# Fitting a nanobody to a strand and helices of PqqD

The nanobody in this run covered a β-strand and the neighbouring helices of PqqD, bacterial coenzyme PQQ synthesis protein D. This surface offered backbone hydrogen bonds and a hydrophobic patch bordered by acidic residues.

Target sequence: MSQFSLEQKILTAPNVLAQDLAGESVLLNIKTEQYFSLDDIGTRMWQTLIEKDSIQSAIDALQVEYQVEPELLQKDVKNLIEELLANELVEVSNS

Starting nanobody: DVQLQASGGGSVQAGGSLRLSCVASQNISSLVSLGWYRQVPGSQRERVALIANHLIGYAGSVEGRFTISRDNAKNSIYLQMNNLKPEDSAVYYCRASRLSSYWGQGTQVTVSS

Folding the sequences together gives this model.
């Protein structure tokens, strides 16, 4: 079962430091002492997830930006959210 | 079911390099998350590196010295280990996940001072 629904919002987890480097991202999870990088597409997805009021609205915005099949985009975004959650880089909220 | 075969371990002096390889029995392009872990006797297995579609991660103790990569054509995952230190000595395991986690049998790395 999914850890989240598309109506929920994604927030940056506490104790995560982030820096943008030429359209890619470097993240440090201070709690776990793990370093991460997101590529350009991953960075855009992450930023859009944080900006929008819900996962669905983030997908809708990304769909305008990228010329990909909707099902492939949704799958790619969901997979990224799962990896970010598993590494304690984001949290889910019902605001 | 995915089978993983790890290799490339050995003995090196501190400051040296090794490259670990892990060959998968299935096309790795369909795998969601790939990684390398290490374990010394008496300790918990720790994740050293992770590679997923848009995300790469490293433990702080190896960041800048180790590089994870994959070659889909060879169904292989690699860990390039530079500037090795004695505390890097461990059995290294590759891991792949799709529905379940699959582990290689491990390859020993021994770094002498």
């Amino acid at each position: 079962m999914s850890q989240f629904s598309l109506e929920q919002k994604i927030l940056t987890a506490p104790n995560v430091l982030a820096q943008d480097l030429a359209g890619e991202s470097v993240l440090l999870n201070i709690k776990t002492e793990q370093y991460f990088s997101l590529d350009d597409i991953g960075t855009r997805m992450w930023q859009t997830l944080i900006e929008k009021d819900s996962i669905q609205s983030a997908i809708d915005a990304l769909q305008v930006e990228y010329q990909v099949e909707p099902e492939l985009l949704q799958k790619d975004v969901k997979n990224l959210i799962e990896e970010l959650l598993a590494n304690e880089l984001v949290e889910v909220s019902n605001s | 079911d995915v089978q993983l075969q790890a290799s490339g371990g050995g003995s090196v002096q501190a400051g040296g390099s090794l490259r670990l390889s892990c060959v998968a029995s299935q096309n790795i392009s369909s795998l969601v998350s790939l990684g390398w872990y290490r374990q010394v006797p008496g300790s918990q297995r720790e994740r050293v590196a992770l590679i997923a579609n848009h995300l790469i991660g490293y433990a702080g103790s190896v960041e800048g010295r180790f590089t994870i990569s994959r070659d889909n054509a060879k169904n292989s995952i690699y860990l390039q280990m530079n500037n090795l230190k004695p505390e890097d000595s461990a059995v290294y395991y590759c891991r792949a996940s799709r529905l379940s986690s699959y582990w290689g049998q491990g390859t020993q790395v021994t770094v002498s001072s």

All structures and binding outcomes here were predicted, not measured. Numbering runs sequentially along each chain, without an antibody scheme.

Initially, binder Ile56, Tyr58 and Gly60 paired backbone to backbone with target Ser37, Tyr35 and Glu33, while binder Arg47 hydrogen-bonded to target Gln34 and Asn87. Each design made substitutions in the current lead, the best nanobody so far, and only improvements were carried forward.

## Design 1

In CDR1, p.Ser30Asp + p.Ser33Asn replaced two serines, only the second grazing target Glu83. The result was probably indistinguishable from the starting binder. Neither new residue made steady contact. Binder Leu55 gained packing against target Glu83, perhaps offsetting a hydrogen bond lost to target Asp76.

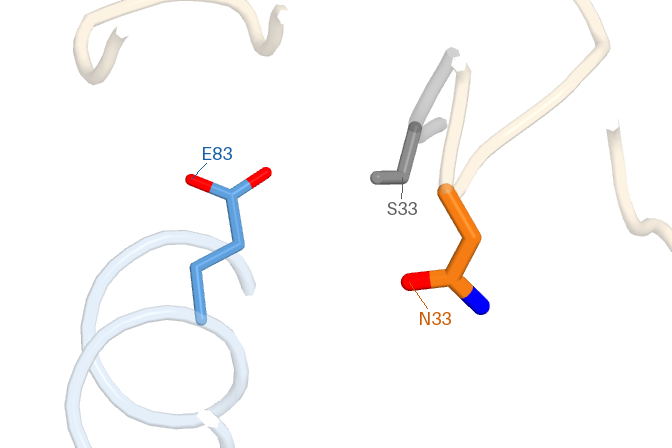
p.Ser33Asn near target Glu83, with the old side chain gray, the new one orange and the target blue. These views use one predicted model apiece and draw its polar contacts as dashes; the text goes by what most predictions agree on, which may be fewer bonds.

## Design 2

p.Ser33Val + p.Leu50Ala changed two residues that brushed target Glu83, with Leu50 of CDR2 also reaching target Asn87. Carrying both, the nanobody was probably a far weaker binder. No reliable complex emerged, which such light contacts hardly explained.

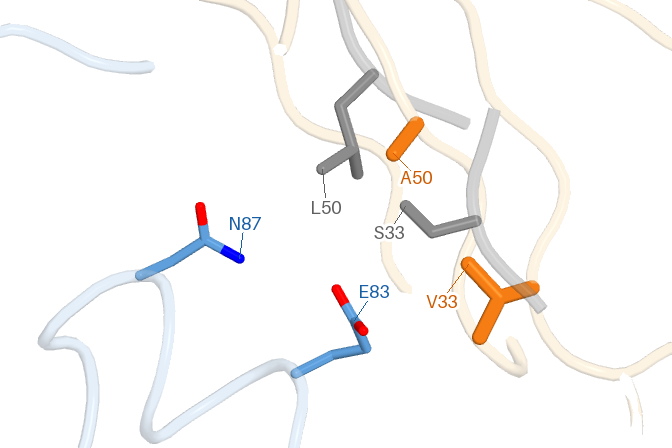
p.Ser33Val + p.Leu50Ala near target Glu83 and Asn87.

## Design 3

p.Ser33Asn + p.Ile56Val + p.Tyr58Arg altered the same serine and two strand-pairing CDR2 residues. Together they made predicted binding much worse. The pairing survived and binder Asn33 hydrogen-bonded to target Glu83, but binder Asn53 and Glu63 lost their contacts with target Asp76 and Tyr35. Although Arg58 packed against that tyrosine, the original side chains may have seated the strand better.

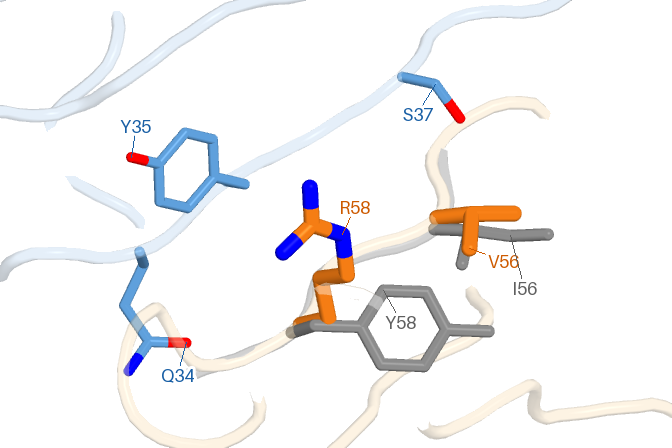
p.Ile56Val + p.Tyr58Arg beside target Gln34, Tyr35 and Ser37.

## Design 4

In CDR1, p.Val32Leu + p.Ser33Asn + p.Leu34Met replaced two residues grazing target Glu83 and a third without steady contact. This design was probably tighter and became the current lead. Binder Leu32 packed against target Asn79 and Glu83, and that glutamate also gained a hydrogen bond from binder Asn33 and packing from binder Asn33 and Leu55. Fuller coverage of the helix may have helped, though no substitution could be credited alone.

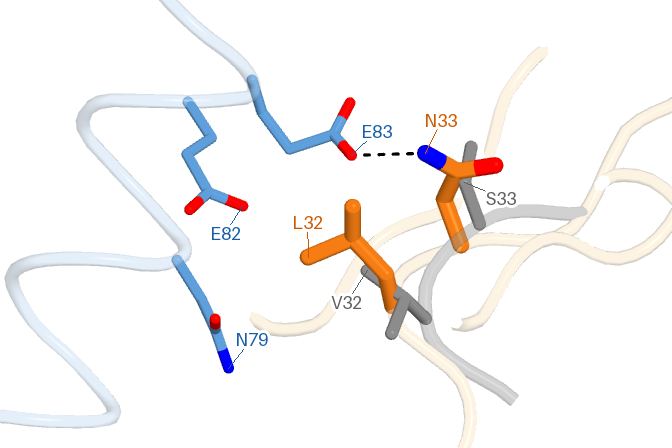
p.Val32Leu + p.Ser33Asn beside target Asn79, Glu82 and Glu83.

## Design 5

p.Ala52His + p.His54Ser came next, in CDR2. Ala52 had rested on target Glu83, while His54 hydrogen-bonded to target Asp39 and Asp76 and packed against target Ile41, Gly42 and Met45. With this pair, the binder was probably far weaker. It could not be placed reliably, plausibly because serine could not span both aspartates or the new histidine crowded the helix.

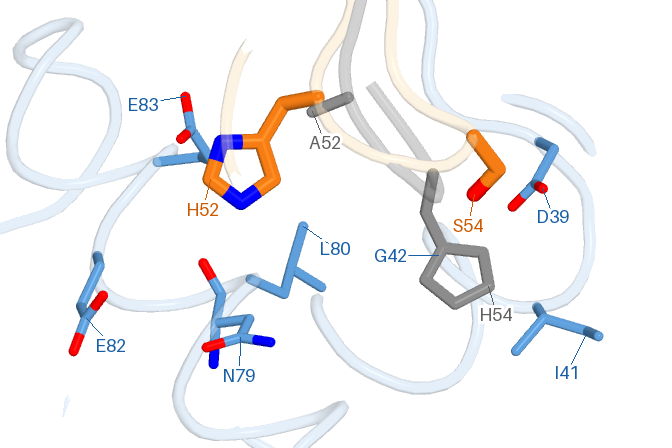
p.Ala52His + p.His54Ser overlaid on the earlier pose, near target Asp39, Ile41 and Glu83.

## Design 6

p.Leu32Gln + p.Ile56Gln + p.Gly57Met changed the leucine on the target helix, the isoleucine paired with target Ser37 and a glycine skimming target Tyr35 and Phe36. Modelled binding became much worse, with no dependable pose. The strand may have left too little room for methionine, among other possible causes.

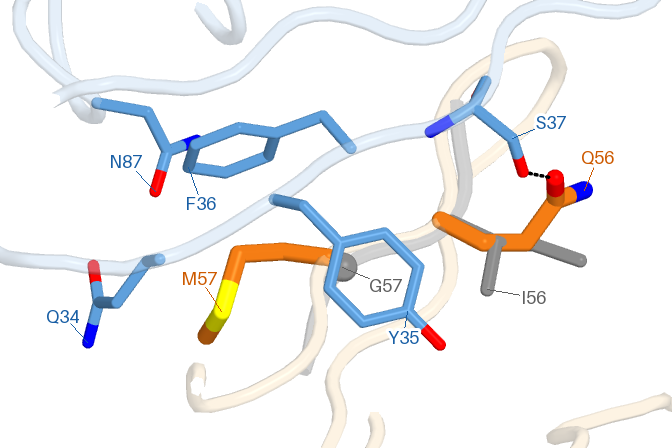
p.Ile56Gln + p.Gly57Met beside target Tyr35, Phe36 and Ser37.

## Design 7

p.Leu50Ile + p.Ile56Val made conservative changes to the light contact with target Glu83 and Asn87 and to the partner of target Ser37. Binding was probably far looser than the current lead's. Val56 kept the backbone bond and Ile50 additionally brushed target Phe36, so the contacts left the loss unexplained.

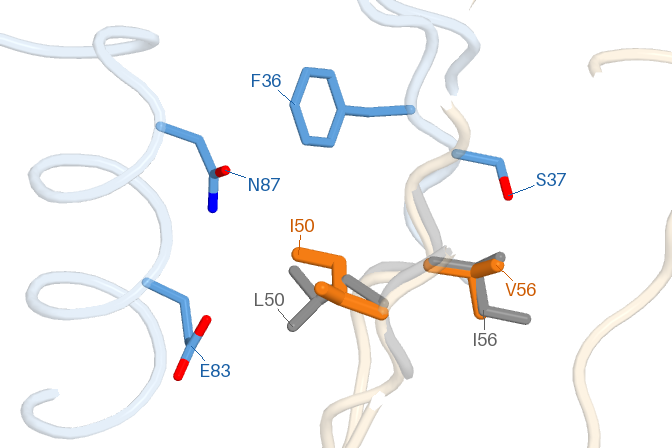
p.Leu50Ile + p.Ile56Val near target Phe36, Ser37, Glu83 and Asn87.

## Design 8

p.Asn33Ser + p.Asn53Pro + p.Leu99Ala replaced hydrogen-bond partners of target Glu83 and Asp76, plus a CDR3 leucine without steady contact. The nanobody was probably no different a binder. Ser33 still bonded to the glutamate, while binder Pro53 and His54 made no hydrogen bond to the aspartate, suggesting those bonds were dispensable here.

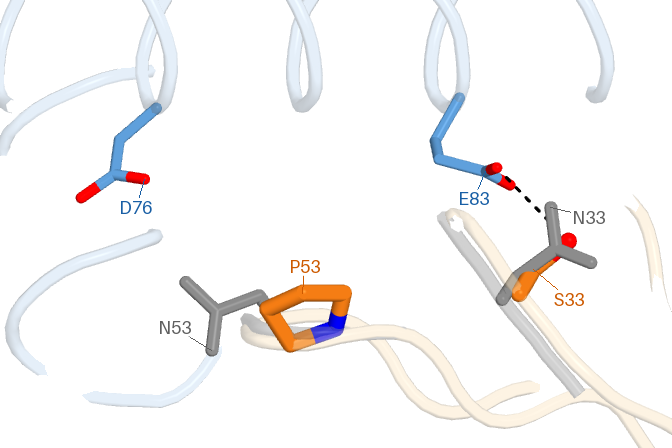
p.Asn33Ser + p.Asn53Pro near target Asp76 and Glu83.

## Design 9

p.Tyr58Leu + p.Ala59Gly changed the backbone partner of target Tyr35 and an alanine grazing target Glu33 and Gln34. The pair made computed binding much worse. Those contacts persisted, but losing the aromatic ring or adding a flexible glycine may have destabilized the binder's strand.

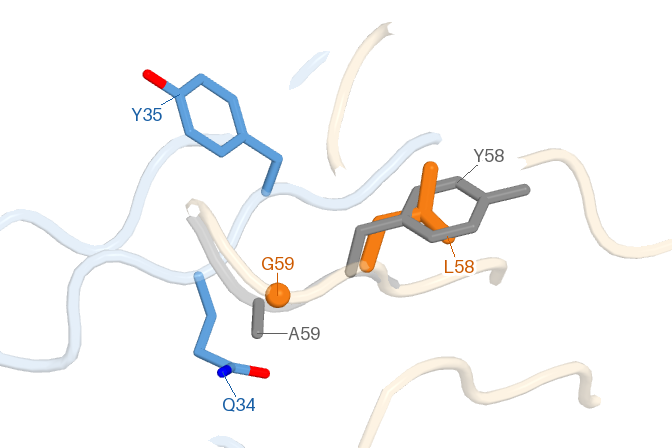
p.Tyr58Leu + p.Ala59Gly beside target Gln34 and Tyr35.

## Design 10

p.Leu31Phe + p.Arg98Ala altered CDR1 and CDR3 residues with no steady hold on the target. This design was probably tighter and took over as the current lead. Neither new residue made lasting contact either, so any benefit was presumably indirect, perhaps through loop shape.

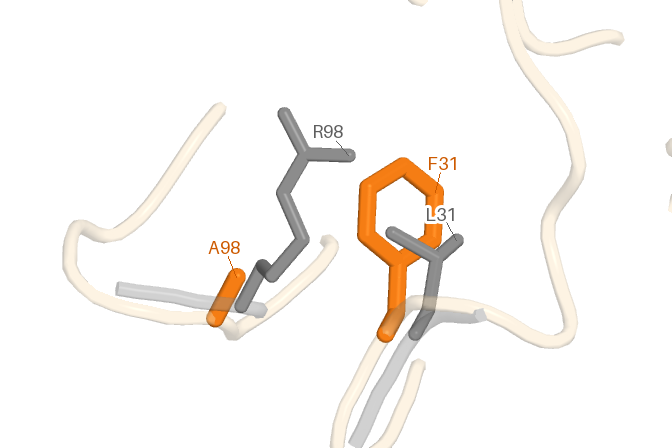
p.Leu31Phe + p.Arg98Ala, with no target residue close enough to draw.

## Design 11

p.His54Tyr + p.Leu55Asp + p.Gly57Phe replaced the histidine between the target aspartates, the leucine against target Phe36, Leu38 and Glu83, and the strand glycine. Carrying these, the binder was probably far weaker. No convincing complex formed. A carboxylate in the hydrophobic patch could have been costly, as could either bulky ring.

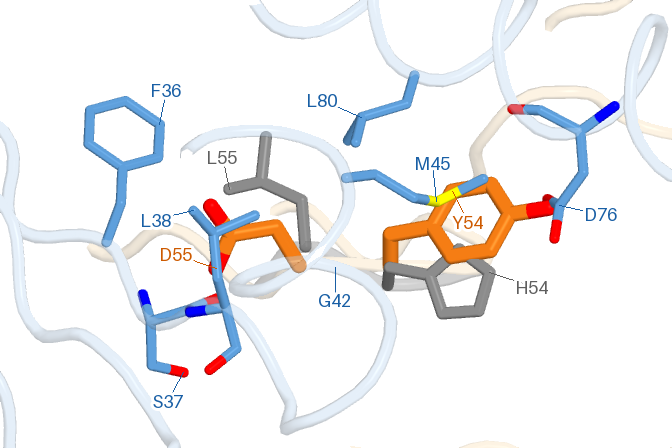
p.His54Tyr + p.Leu55Asp overlaid on the earlier pose, near target Phe36, Leu38 and Asp76.

## Design 12

p.Ala52Leu + p.Ala59Phe enlarged two alanines, one against target Glu83 and one skimming target Glu33 and Gln34. Predicted binding fell sharply. The binder's placement was uncertain, suggesting that at least one site lacked room.

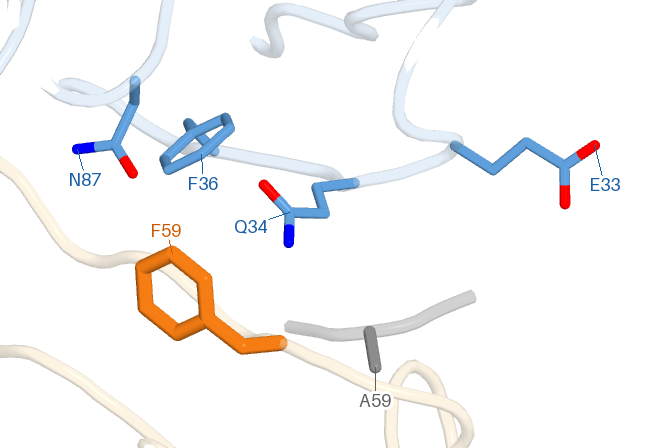
p.Ala59Phe near target Glu33, Gln34, Phe36 and Asn87.

## Design 13

p.Leu32Gly + p.Asn53Asp changed the leucine covering target Asn79 and Glu83 and the asparagine bonded to target Asp76. The result was probably indistinguishable from the current lead. Gly32 only grazed the glutamate and Asp53 sat near the like-charged aspartate, so both positions appeared tolerant.

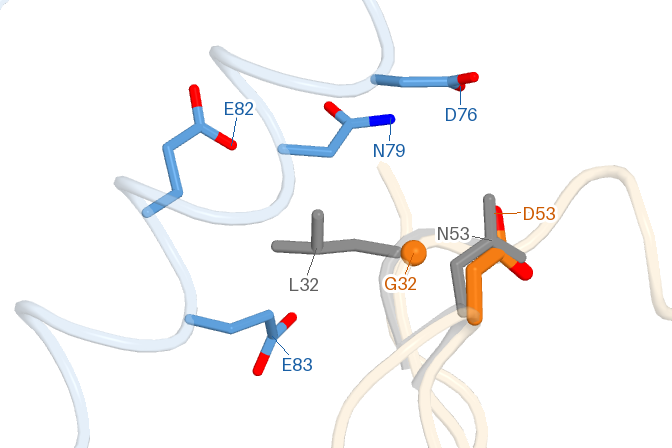
p.Leu32Gly + p.Asn53Asp near target Asp76, Asn79 and Glu83.

## Design 14

p.Leu32Phe + p.Leu55Lys + p.Tyr58Trp altered contacts with the target's helix, hydrophobic patch and strand, respectively. With all three, the binder was probably much weaker. It found no trustworthy pose, perhaps because lysine brought charge into the patch, though the larger rings may have contributed.

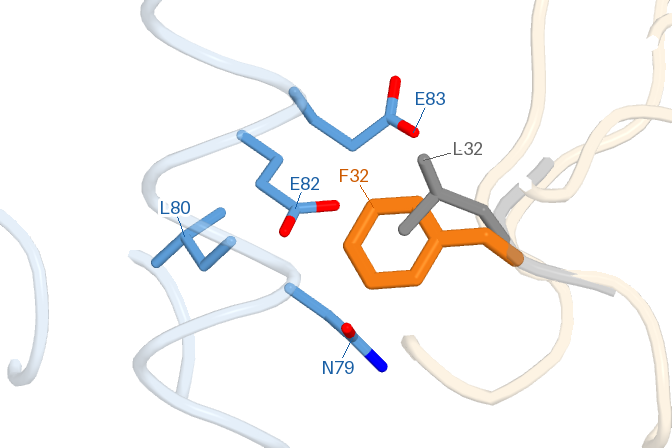
p.Leu32Phe overlaid on the earlier pose, near target Asn79 and Glu83.

## Design 15

p.Leu55Phe + p.Ile56Leu + p.Ala59Asp changed the leucine in the patch, the partner of target Ser37 and the alanine near target Glu33. They made predicted binding worse. Phe55 reached further, to target Leu80, Leu84 and Leu89, but binder Asn53 and His54 lost their hydrogen bonds to target Asp76. The loop may have shifted, or Asp59 may have repelled the nearby glutamate.

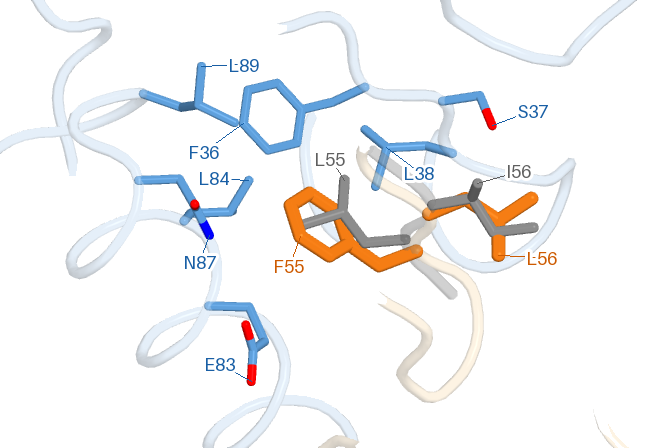
p.Leu55Phe + p.Ile56Leu near target Phe36, Ser37, Leu38 and Leu84.

## Design 16

p.Leu55Phe + p.Gly57Lys replaced that same leucine and the glycine beside target Tyr35 and Phe36. Binding was probably far looser. As with every design that replaced this glycine, no reliable pose emerged, consistent with crowding against the strand.

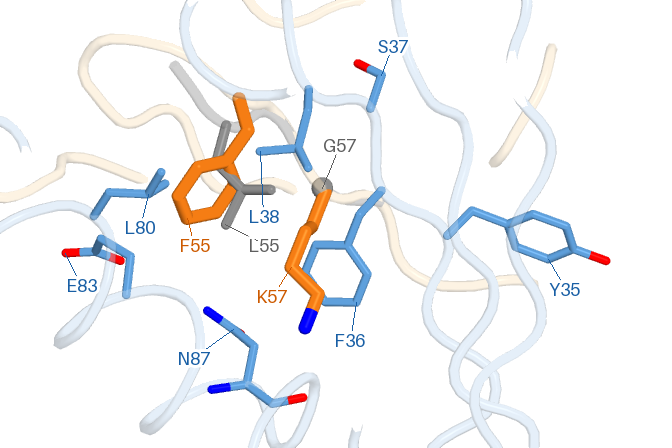
p.Leu55Phe + p.Gly57Lys overlaid on the earlier pose, near target Tyr35, Phe36 and Leu38.

## Design 17

p.Leu32Ile + p.Ile56Asp + p.Leu99Phe changed the leucine on the target helix, the partner of target Ser37 and a CDR3 residue without steady contact. Carrying these, the binder was probably far weaker. Ile32 merely brushed target Glu83, and Asp56 kept the backbone bond. Aspartate's poor fit to β-strands was one possible cause.

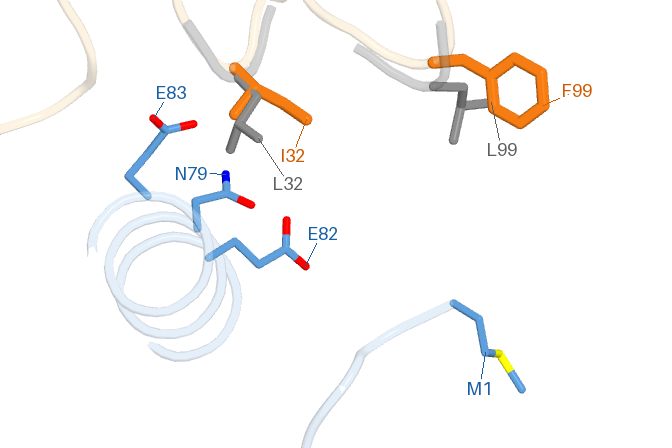
p.Leu32Ile + p.Leu99Phe with target Met1, Asn79 and Glu83.

## Design 18

p.Leu55Phe + p.Ile56Val + p.Tyr58Phe altered the leucine in the patch and the partners of target Ser37 and Tyr35. Computed binding was worse. The pairing held and Phe55 again reached more target leucines, but binder His54 lost its hydrogen bond to target Asp76. That loss had been tolerated in design 8, so it was unlikely to be the whole explanation.

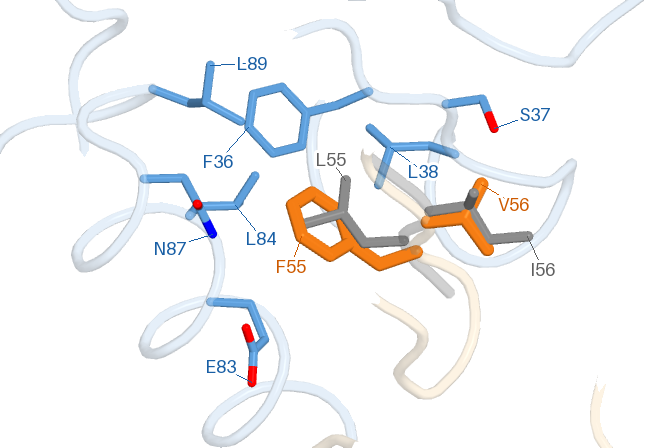
p.Leu55Phe + p.Ile56Val near target Phe36, Ser37, Leu38 and Leu89.

## What the target asks of a binder

Design 10 was the best overall, with a confidently modelled interface and better predicted binding than the start. It carried p.Leu31Phe + p.Val32Leu + p.Ser33Asn + p.Leu34Met + p.Arg98Ala.

Final nanobody: DVQLQASGGGSVQAGGSLRLSCVASQNISSFLNMGWYRQVPGSQRERVALIANHLIGYAGSVEGRFTISRDNAKNSIYLQMNNLKPEDSAVYYCRASALSSYWGQGTQVTVSS

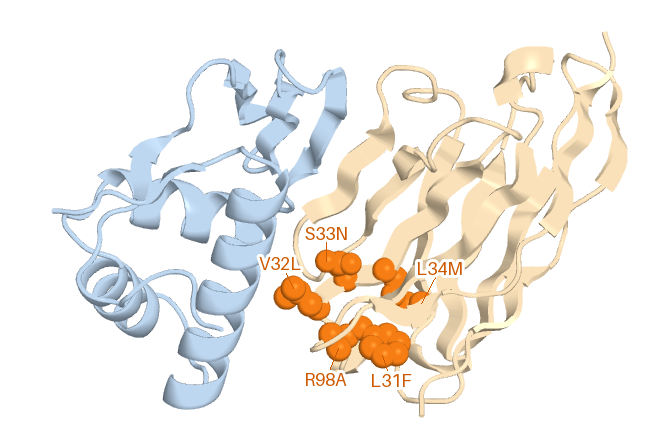
The final complex, with the target pale blue, the binder pale orange and side chains differing from the start as orange spheres.

The predictions favored an intact CDR2 strand, with binder Ile56, Tyr58 and framework Gly60 paired to the target backbone. Beside it, they favored binder His54 between target Asp39 and Asp76, and a moderately sized hydrophobic residue, binder Leu55, on target Phe36 and Leu38. Gains came with changes in CDR1, around target Glu83, and away from the interface, although binder positions 32, 33 and 53 each accepted alternatives.

Because substitutions always came in groups, preferences at single positions remained inferences. On that footing, the predictions argued against bulk at binder positions 52, 57 and 59, charge or a larger ring at 55, and even conservative replacement of binder Leu50, Ile56 or Tyr58.